A phenylalanine set in a loop of the target, a YHS domain-containing protein, offers a binder an aromatic ring to rest against. The site also takes in a helix near the target's N-terminus and its C-terminal tail.

Target sequence: MQDVPEYVRRKGLAFPCYMDARKPAQIDAAHCVRLNWEAFFFSDLYERERFLSDVFLYCGLLTDPISRKRFHPGPDSPRYDYEGVAYYFEDARNRAAFESDPKASRLPGLKMQ

The starting design is an 86-residue minibinder with three helices: NLMLLRKLNDAMQQVIKEFVISMQKLMAGELTVSQMKQLIEQFEEAGKYLSELAKKVKGYDEKKFKLLMELIDDFVSAAKKALAEQ

Predicted starting complex, target first:
């Protein structure tokens, strides 16, 4: 069985670690954190844990999956976890809307509209 | 042209990220039938989007673009095969 990260690397497709651009990211689930519609990849578990130690400091802007607006999440941002992804919202109304039908909003598609 | 080039590059990076996540789940048997169908549609839509955008852009990385289109095809083909075996 082909290792998916190895397959991608063999094609020559790579990008830098989110927390340290001098290192290549390991492209696999163990070195990934998902927030809203974003995926952050890291060179090693140390960098992943460093990111997780203060997500709000490092993650930048996220997209609220209901309003589609960019915002900076903070400790008071409502949160809902769905299928292994942490979703943050601008307010509780948006979280409640997401919770009522997460399937409609959990995969935005590769829509670059 | 610079704005469109950035859009294309950002879209290509997103496809790589989603391919790794989705293909790993597919190979591990962690996707439901509904999820496989949804992802097939999303990757196919992404392929169309990338193709249409590339027609409007000059100076993009054509080798990387071709490789990304191959990733899309790889996922869609594998997911359709898995669905047929259900």
């Amino acid at each position: 069985m082909q290792d998916v990260p190895e397959y991608v690397r063999r094609k020559g497709l790579a990008f830098p670690c989110y927390m340290d651009a001098r290192k290549p990211a390991q492209i696999d689930a163990a070195h990934c954190v998902r927030l809203n519609w974003e995926a952050f990849f890291f060179s090693d578990l140390y960098e992943r844990e460093r990111f997780l130690s203060d997500v709000f400091l490092y993650c930048g802007l996220l997209t609220d999956p209901i309003s589609r607006k960019r915002f900076h999440p903070g400790p008071d941002s409502p949160r809902y976890d769905y299928e292994g992804v942490a979703y943050y919202f601008e307010d509780a109304r948006n979280r409640a809307a997401f919770e009522s039908d997460p399937k409609a909003s959990r995969l935005p598609g590769l829509k670059m509209q | 042209n610079l704005m469109l080039l950035r859009k294309l590059n950002d879209a290509m990076q997103q496809v790589i990220k989603e391919f790794v996540i989705s293909m790993q789940k597919l190979m591990a048997g962690e996707l439901t039938v509904s999820q496989m169908k949804q992802l097939i549609e999303q990757f196919e839509e992404a392929g169309k989007y990338l193709s249409e955008l590339a027609k409007k852009v000059k100076g993009y990385d054509e080798k990387k673009f071709k490789l990304l289109m191959e990733l899309i095809d790889d996922f869609v083909s594998a997911a359709k095969k898995a669905l047929a075996e259900q």

All structures and outcomes described here come from computation, and none has been checked in the laboratory. Each trial makes one or two substitutions in the binder and is compared with the parent sequence, meaning the best design so far.

Trial 1 makes K64I in helix 3, where the lysine lies against target L13. The variant ranks lower. Isoleucine still touches L13, but binder A11 and A46 lose their contacts with the target's tail. The local contacts do not explain the drop.

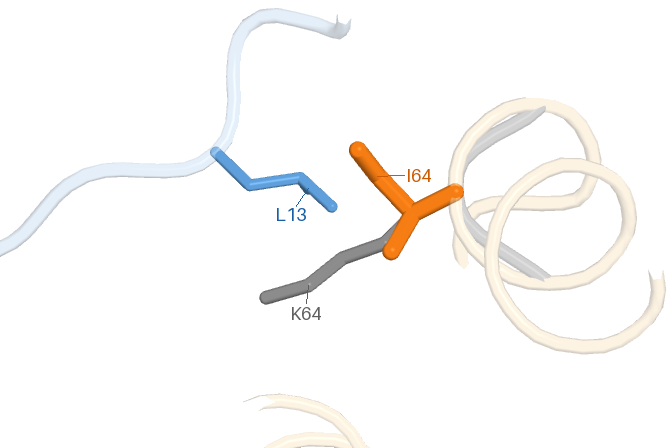
K64I beside target L13, with the old binder laid onto the new pose, the old side chain in gray, the new one in orange and the target's residue in blue. The close-ups each come from a single predicted structure, whose polar contacts are dashed; the description keeps to bonds found in a majority of the models.

Trial 2 makes K25M in helix 1, replacing a lysine with no lasting target contact. The ranking is essentially unchanged, and the parent sequence stays. Methionine reaches target L107, but binder Q38 loses that same partner and other contacts lapse, so gain and loss may cancel.

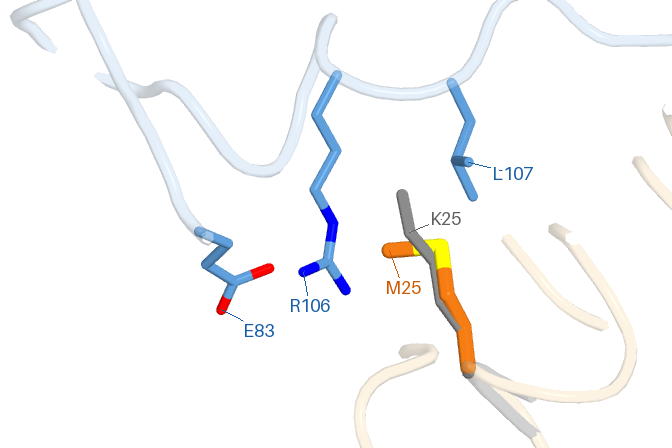
K25M near target E83, R106 and L107, with the old binder laid onto the new pose.

Trial 3 makes Q14E+E18N in helix 1, where Q14 touches target M112 and E18 touches target L110. The pair is predicted to strengthen binding greatly, and the variant becomes the parent sequence. E14 forms a salt bridge with target K111, while N18 stays against L110. Binder Q13, V15 and I21 gain contacts, although binder K17 loses its hydrogen bond to the backbone of target A39. Moving a negative charge from beside a leucine to beside a lysine plausibly helps, but neither substitution can be credited alone.

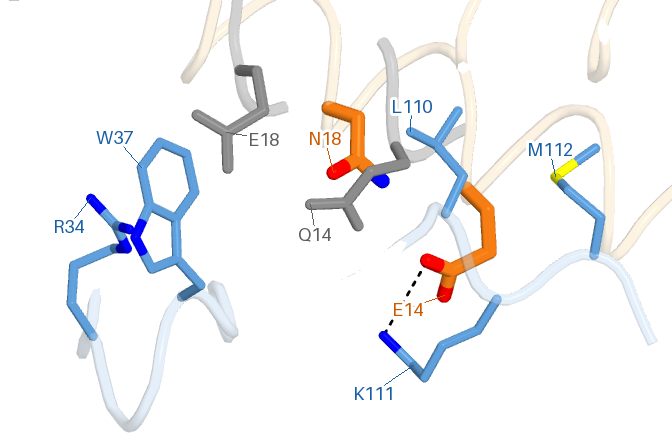
Q14E+E18N with target R34, W37, L110, K111 and M112.

Trial 4, Q13N, shortens a helix 1 side chain that rests on target F15 and P16. It ranks higher and is carried forward. Asparagine keeps F15 and gives up P16, and binder I21 parts from target W37. The shorter amide may fit more easily beside the ring, though no new contact accounts for the gain.

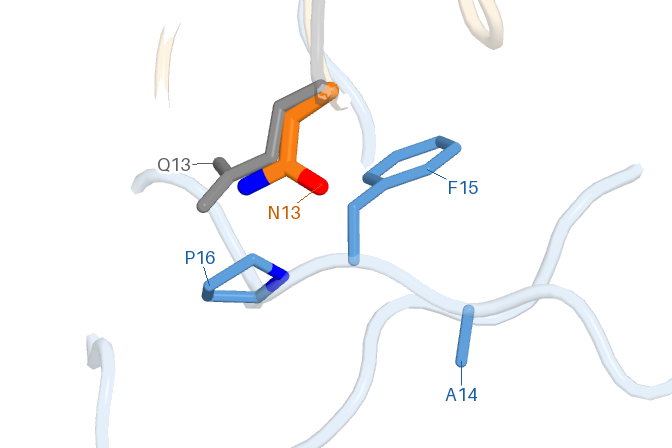
Q13N beside target A14, F15 and P16.

Trial 5 makes I21L+E70K. In helix 1, I21 lies on target strand residues R34 and A39; in helix 3, E70 forms a salt bridge with target K11. The variant ranks far lower. L21 retains only R34, K70 finds no stable partner, and the binder shifts on the target. Placing a positive charge near K11 is a likely cost, but its effect cannot be separated from the altered branching at position 21.

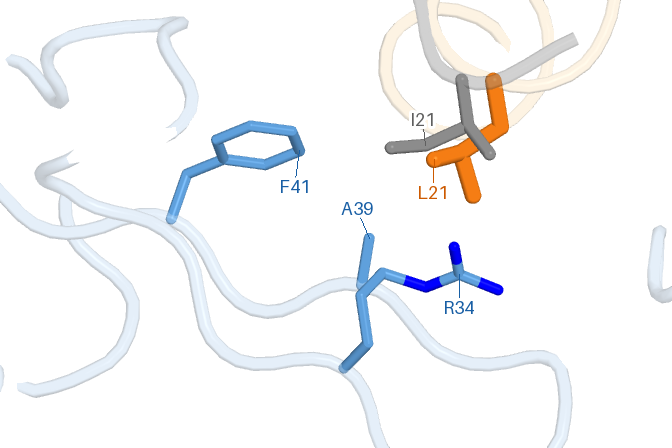
I21L with target R34, A39 and F41.

Trial 6 makes Q38V in helix 2. The glutamine touches target R106 and L107 and hydrogen-bonds to the L107 backbone. Binding is predicted to weaken. Valine only grazes these residues and has no side-chain group for hydrogen bonding, so the loss probably reflects both reach and polarity.

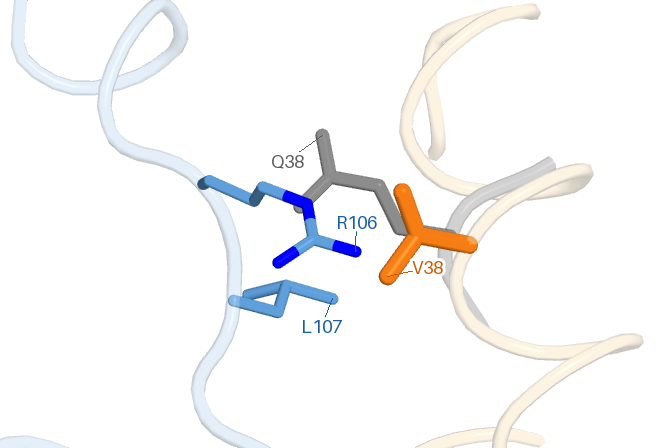
Q38V beside target R106 and L107.

Trial 7, L71Y, replaces a helix 3 leucine nestled among target Y7, K11 and L13. The design ranks far lower. Tyrosine keeps those neighbors and adds target V8. More contact need not mean a better fit: the ring may crowd the site, or its hydroxyl may be poorly accommodated among nonpolar groups.

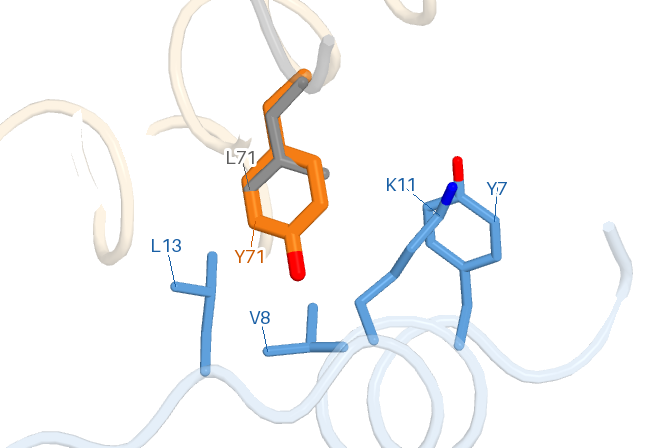
L71Y among target Y7, V8, K11 and L13.

Trial 8 makes I16Q in helix 1, where isoleucine sits against target L13 and F15. Predicted binding weakens sharply. The binder can no longer be placed reliably, so no new contacts can be assigned. A polar amide is probably a poor substitute for a hydrocarbon side chain on this greasy patch.

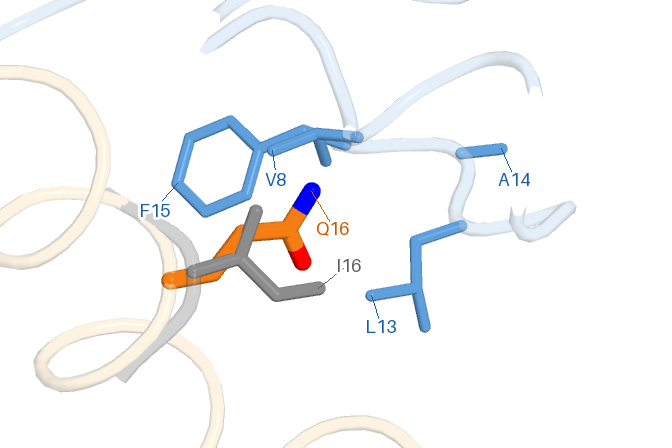
I16Q with target V8, L13, A14 and F15.

Trial 9, L71A, trims the leucine that meets target Y7, K11 and L13. It ranks lower than the parent sequence. Alanine reaches only Y7, and binder L67 and L68 also let go of L13. A methyl group seems too small to keep this part of helix 3 seated.

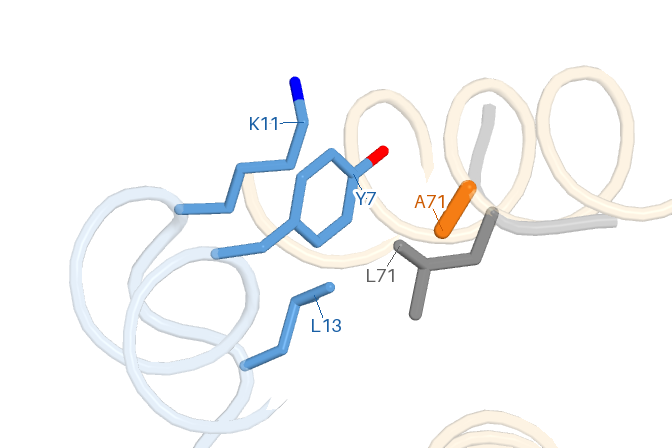
L71A with target Y7, K11 and L13.

Trial 10 makes V20N at a helix 1 position that touches target V8 and I27. The variant ranks far lower, and its placement on the target is uncertain. Asparagine is close to valine in size, which points to polarity as the problem: burying an amide costs hydrogen bonds to water that nonpolar neighbors cannot replace.

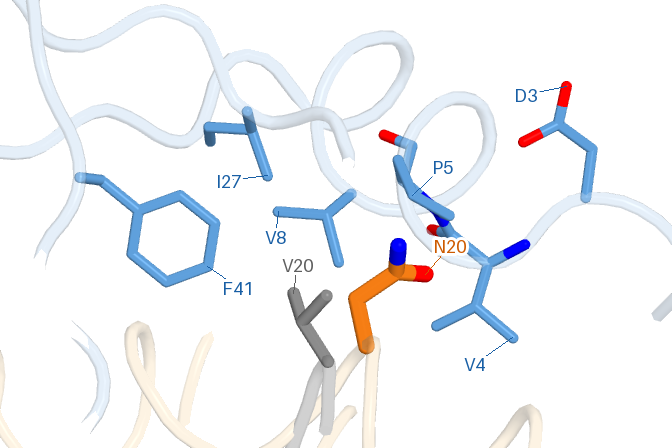
V20N laid onto the earlier design's pose, near target V4, V8, I27 and F41.

Trial 11, A46L, enlarges a helix 2 residue in contact with target M112. It is predicted to weaken binding. Leucine reaches target L110 as well as M112, but binder V15, I16 and Q38 lose contact with target M112, L13 and L107, respectively. The added bulk may disturb more packing than it supplies.

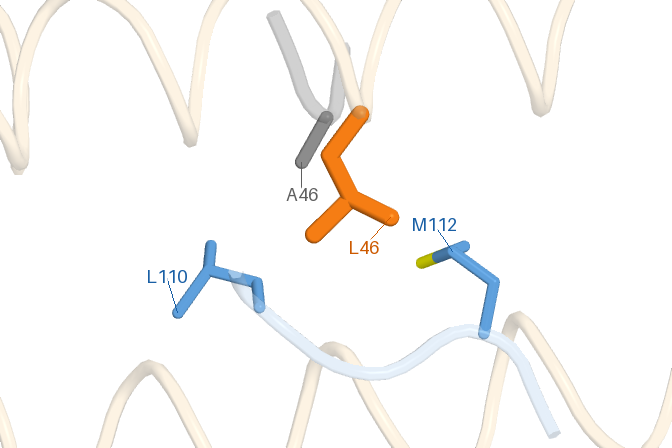
A46L beside target L110 and M112.

Trial 12 makes I21F, replacing the isoleucine on target R34 and A39. The design ranks lower. Phenylalanine keeps R34 and trades A39 for target W37, while binder V20 loses target I27 and helix 2 loses contacts with the tail. The ring may be too large to settle where isoleucine does.

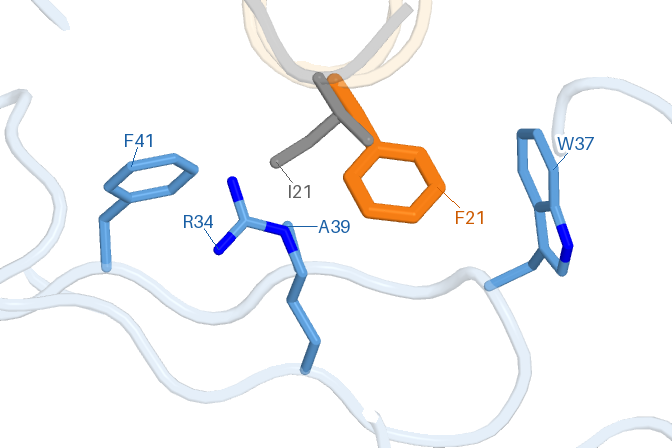
I21F with target R34, W37, A39 and F41.

Trial 13, L71F, again replaces the leucine among target Y7, K11 and L13. Predicted binding weakens. Like tyrosine, phenylalanine adds target V8, but binder I16 and L68 lose L13, and the salt bridge from binder E70 to K11 breaks. Taken together, the variants suggest that position 71 suits a medium-sized nonpolar residue: alanine underfills it, rings crowd it, and tyrosine's hydroxyl adds a further penalty.

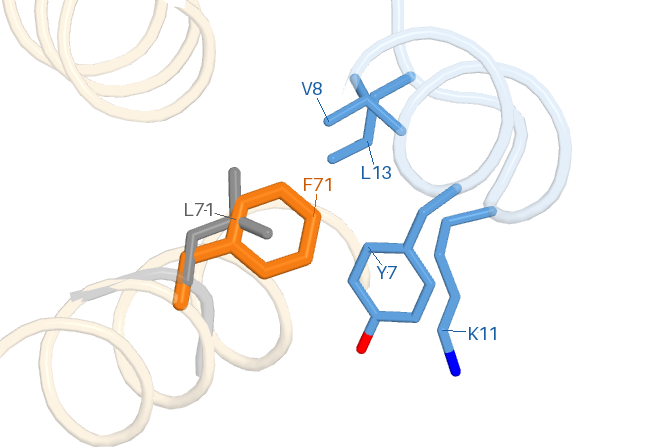
L71F among target Y7, V8, K11 and L13.

Trial 14 makes K25M+L68H. In the current parent sequence, K25 forms a salt bridge with target E83, and L68 in helix 3 leans on target L13. The variant ranks higher, and both substitutions are kept. M25 only brushes target R106, and H68 scarcely meets L13. Elsewhere some contacts lapse, but binder N18 gains a hydrogen bond to the backbone of target L110 and a contact with target M112, and binder I21 reaches L110. The benefit may therefore be indirect, through a better seating of the tail. K25M alone makes little difference in trial 2, but that parent differs, so the gain cannot be assigned to L68H.

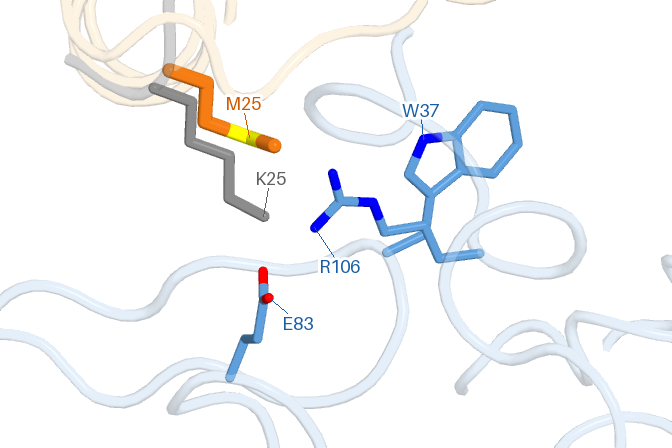
K25M with target W37, E83 and R106.

Trial 15 makes Q42R in helix 2, where glutamine hydrogen-bonds to the backbone of target L110 and touches target M112. Binding is predicted to weaken. Arginine lies against L110 without that hydrogen bond and comes close to target R68, while binder N18 also loses its bond to L110. Charge repulsion and the lost backbone bonds probably outweigh the new contacts made by binder I21 and M25.

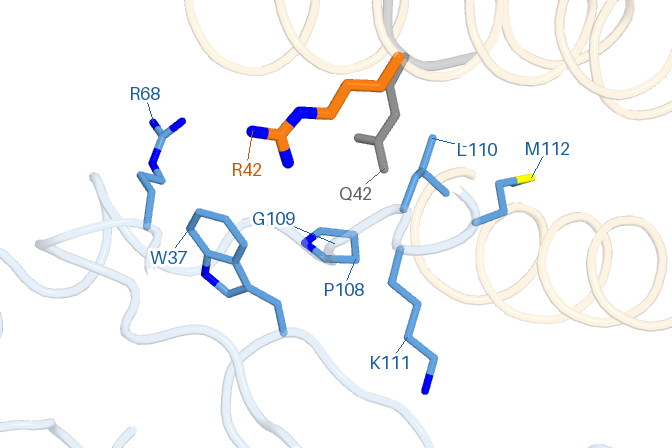
Q42R with target R68 and the tail from P108 to M112.

Trial 16, M25A+M27Q, replaces two helix 1 methionines that lightly touch target R106 and M1, respectively. The pair ranks lower. A25 has no persistent partner, whereas Q27 rests on M1 and hydrogen-bonds to its backbone. Contacts rearrange elsewhere, with binder I21 losing target L110, and binder Q35 and Q38 losing target P108. A bond to a potentially mobile chain end may not repay those losses, though each substitution's share is unknown.

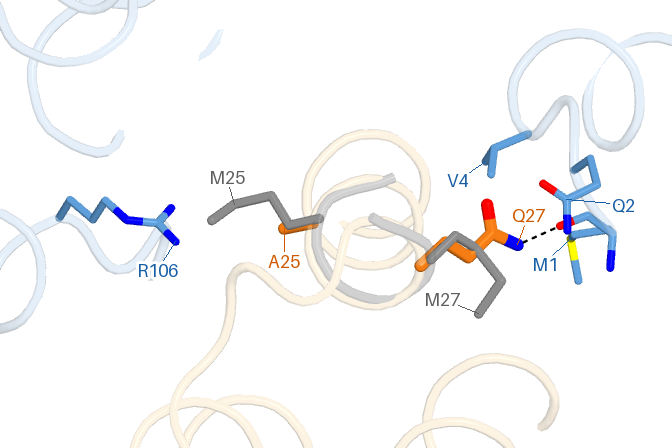
M25A+M27Q with target M1, Q2, V4 and R106.

Trial 17 makes F19L+Q35I. In helix 1, F19 spans target M1, V4, Y7 and V8; in helix 2, Q35 hydrogen-bonds to the backbone of target K103 and touches target P108. The variant ranks far lower, and no dependable arrangement of the complex emerges. Leucine covers less surface than the ring, and an isoleucine side chain cannot form the hydrogen bond, so either change or both could be responsible.

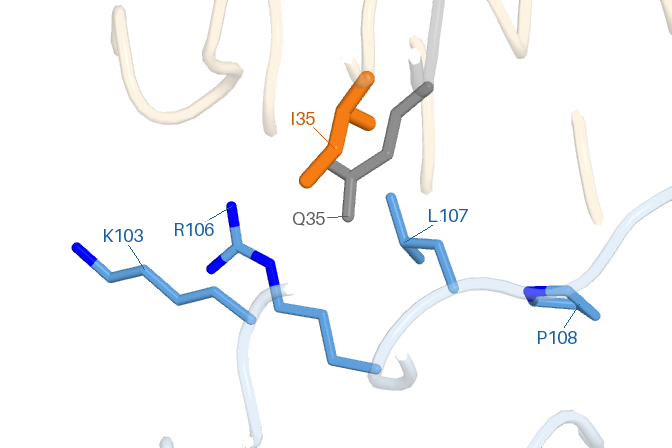
Q35I with target K103, R106, L107 and P108.

Trial 18, N13E, changes the asparagine beside target F15. It is predicted to weaken binding greatly. Glutamate still touches F15, and helix 2 gains contacts with the tail, but binder N18 loses its hydrogen bond to target L110 and its contact with target M112, and binder I21 loses L110. Since asparagine also outranks glutamine here, extra length may be unwelcome, and a negative charge beside the ring more so.

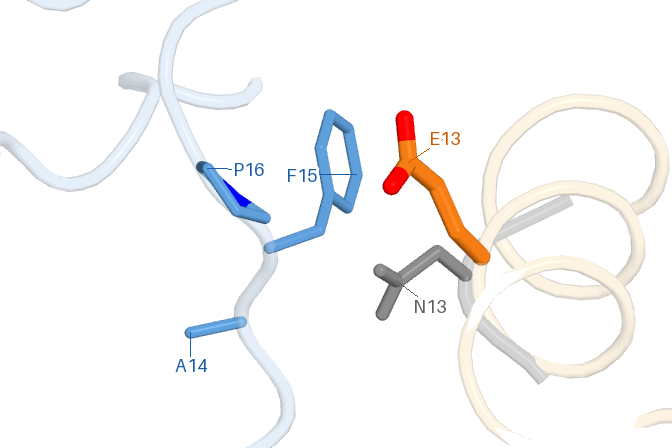
N13E beside target A14, F15 and P16.

The best design overall comes from trial 14. It carries Q13N+Q14E+E18N+K25M+L68H, ranks far higher than the start, and has a confidently predicted interface.

Its sequence is: NLMLLRKLNDAMNEVIKNFVISMQMLMAGELTVSQMKQLIEQFEEAGKYLSELAKKVKGYDEKKFKLHMELIDDFVSAAKKALAEQ

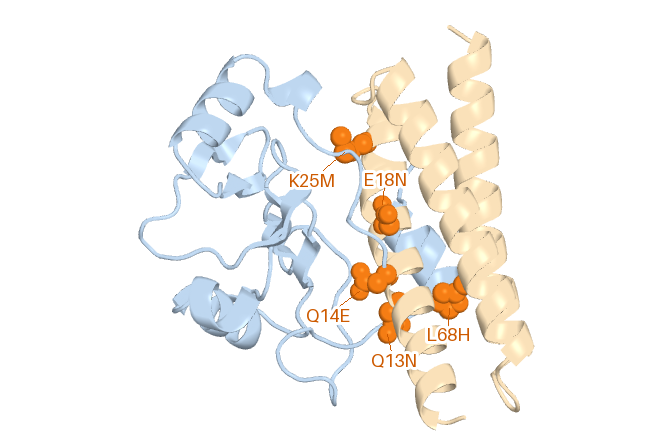
The whole final complex, with the target in pale blue, the binder in pale orange and the side chains that differ from the start as orange spheres.

Against this target, the predictions favor a nonpolar face on binder helix 1: I16 against target F15, F19 across the target's N-terminal helix, V20 against target V4 and I27, and I21 against target R34, A39 and L110. Binder helix 3 extends that face with a leucine at position 71, flanked by E70, which pairs with target K11, and D74, which hydrogen-bonds to target Y7.

Around this core, the predictions favor neutral amides. Binder N13 sits beside target F15, while binder N18, Q35 and Q42 hydrogen-bond to the target backbone at K103 and L110, and glutamine outranks valine at binder position 38. Binder E14 with N18, and M25 with H68, are supported only as pairs. The changes to avoid in the binder, on these predictions, are polar amides at 16 or 20, a negative charge at 13, a positive charge at 42, isoleucine at 64, added bulk at 21 or 46, and either a ring or a very small side chain at 71.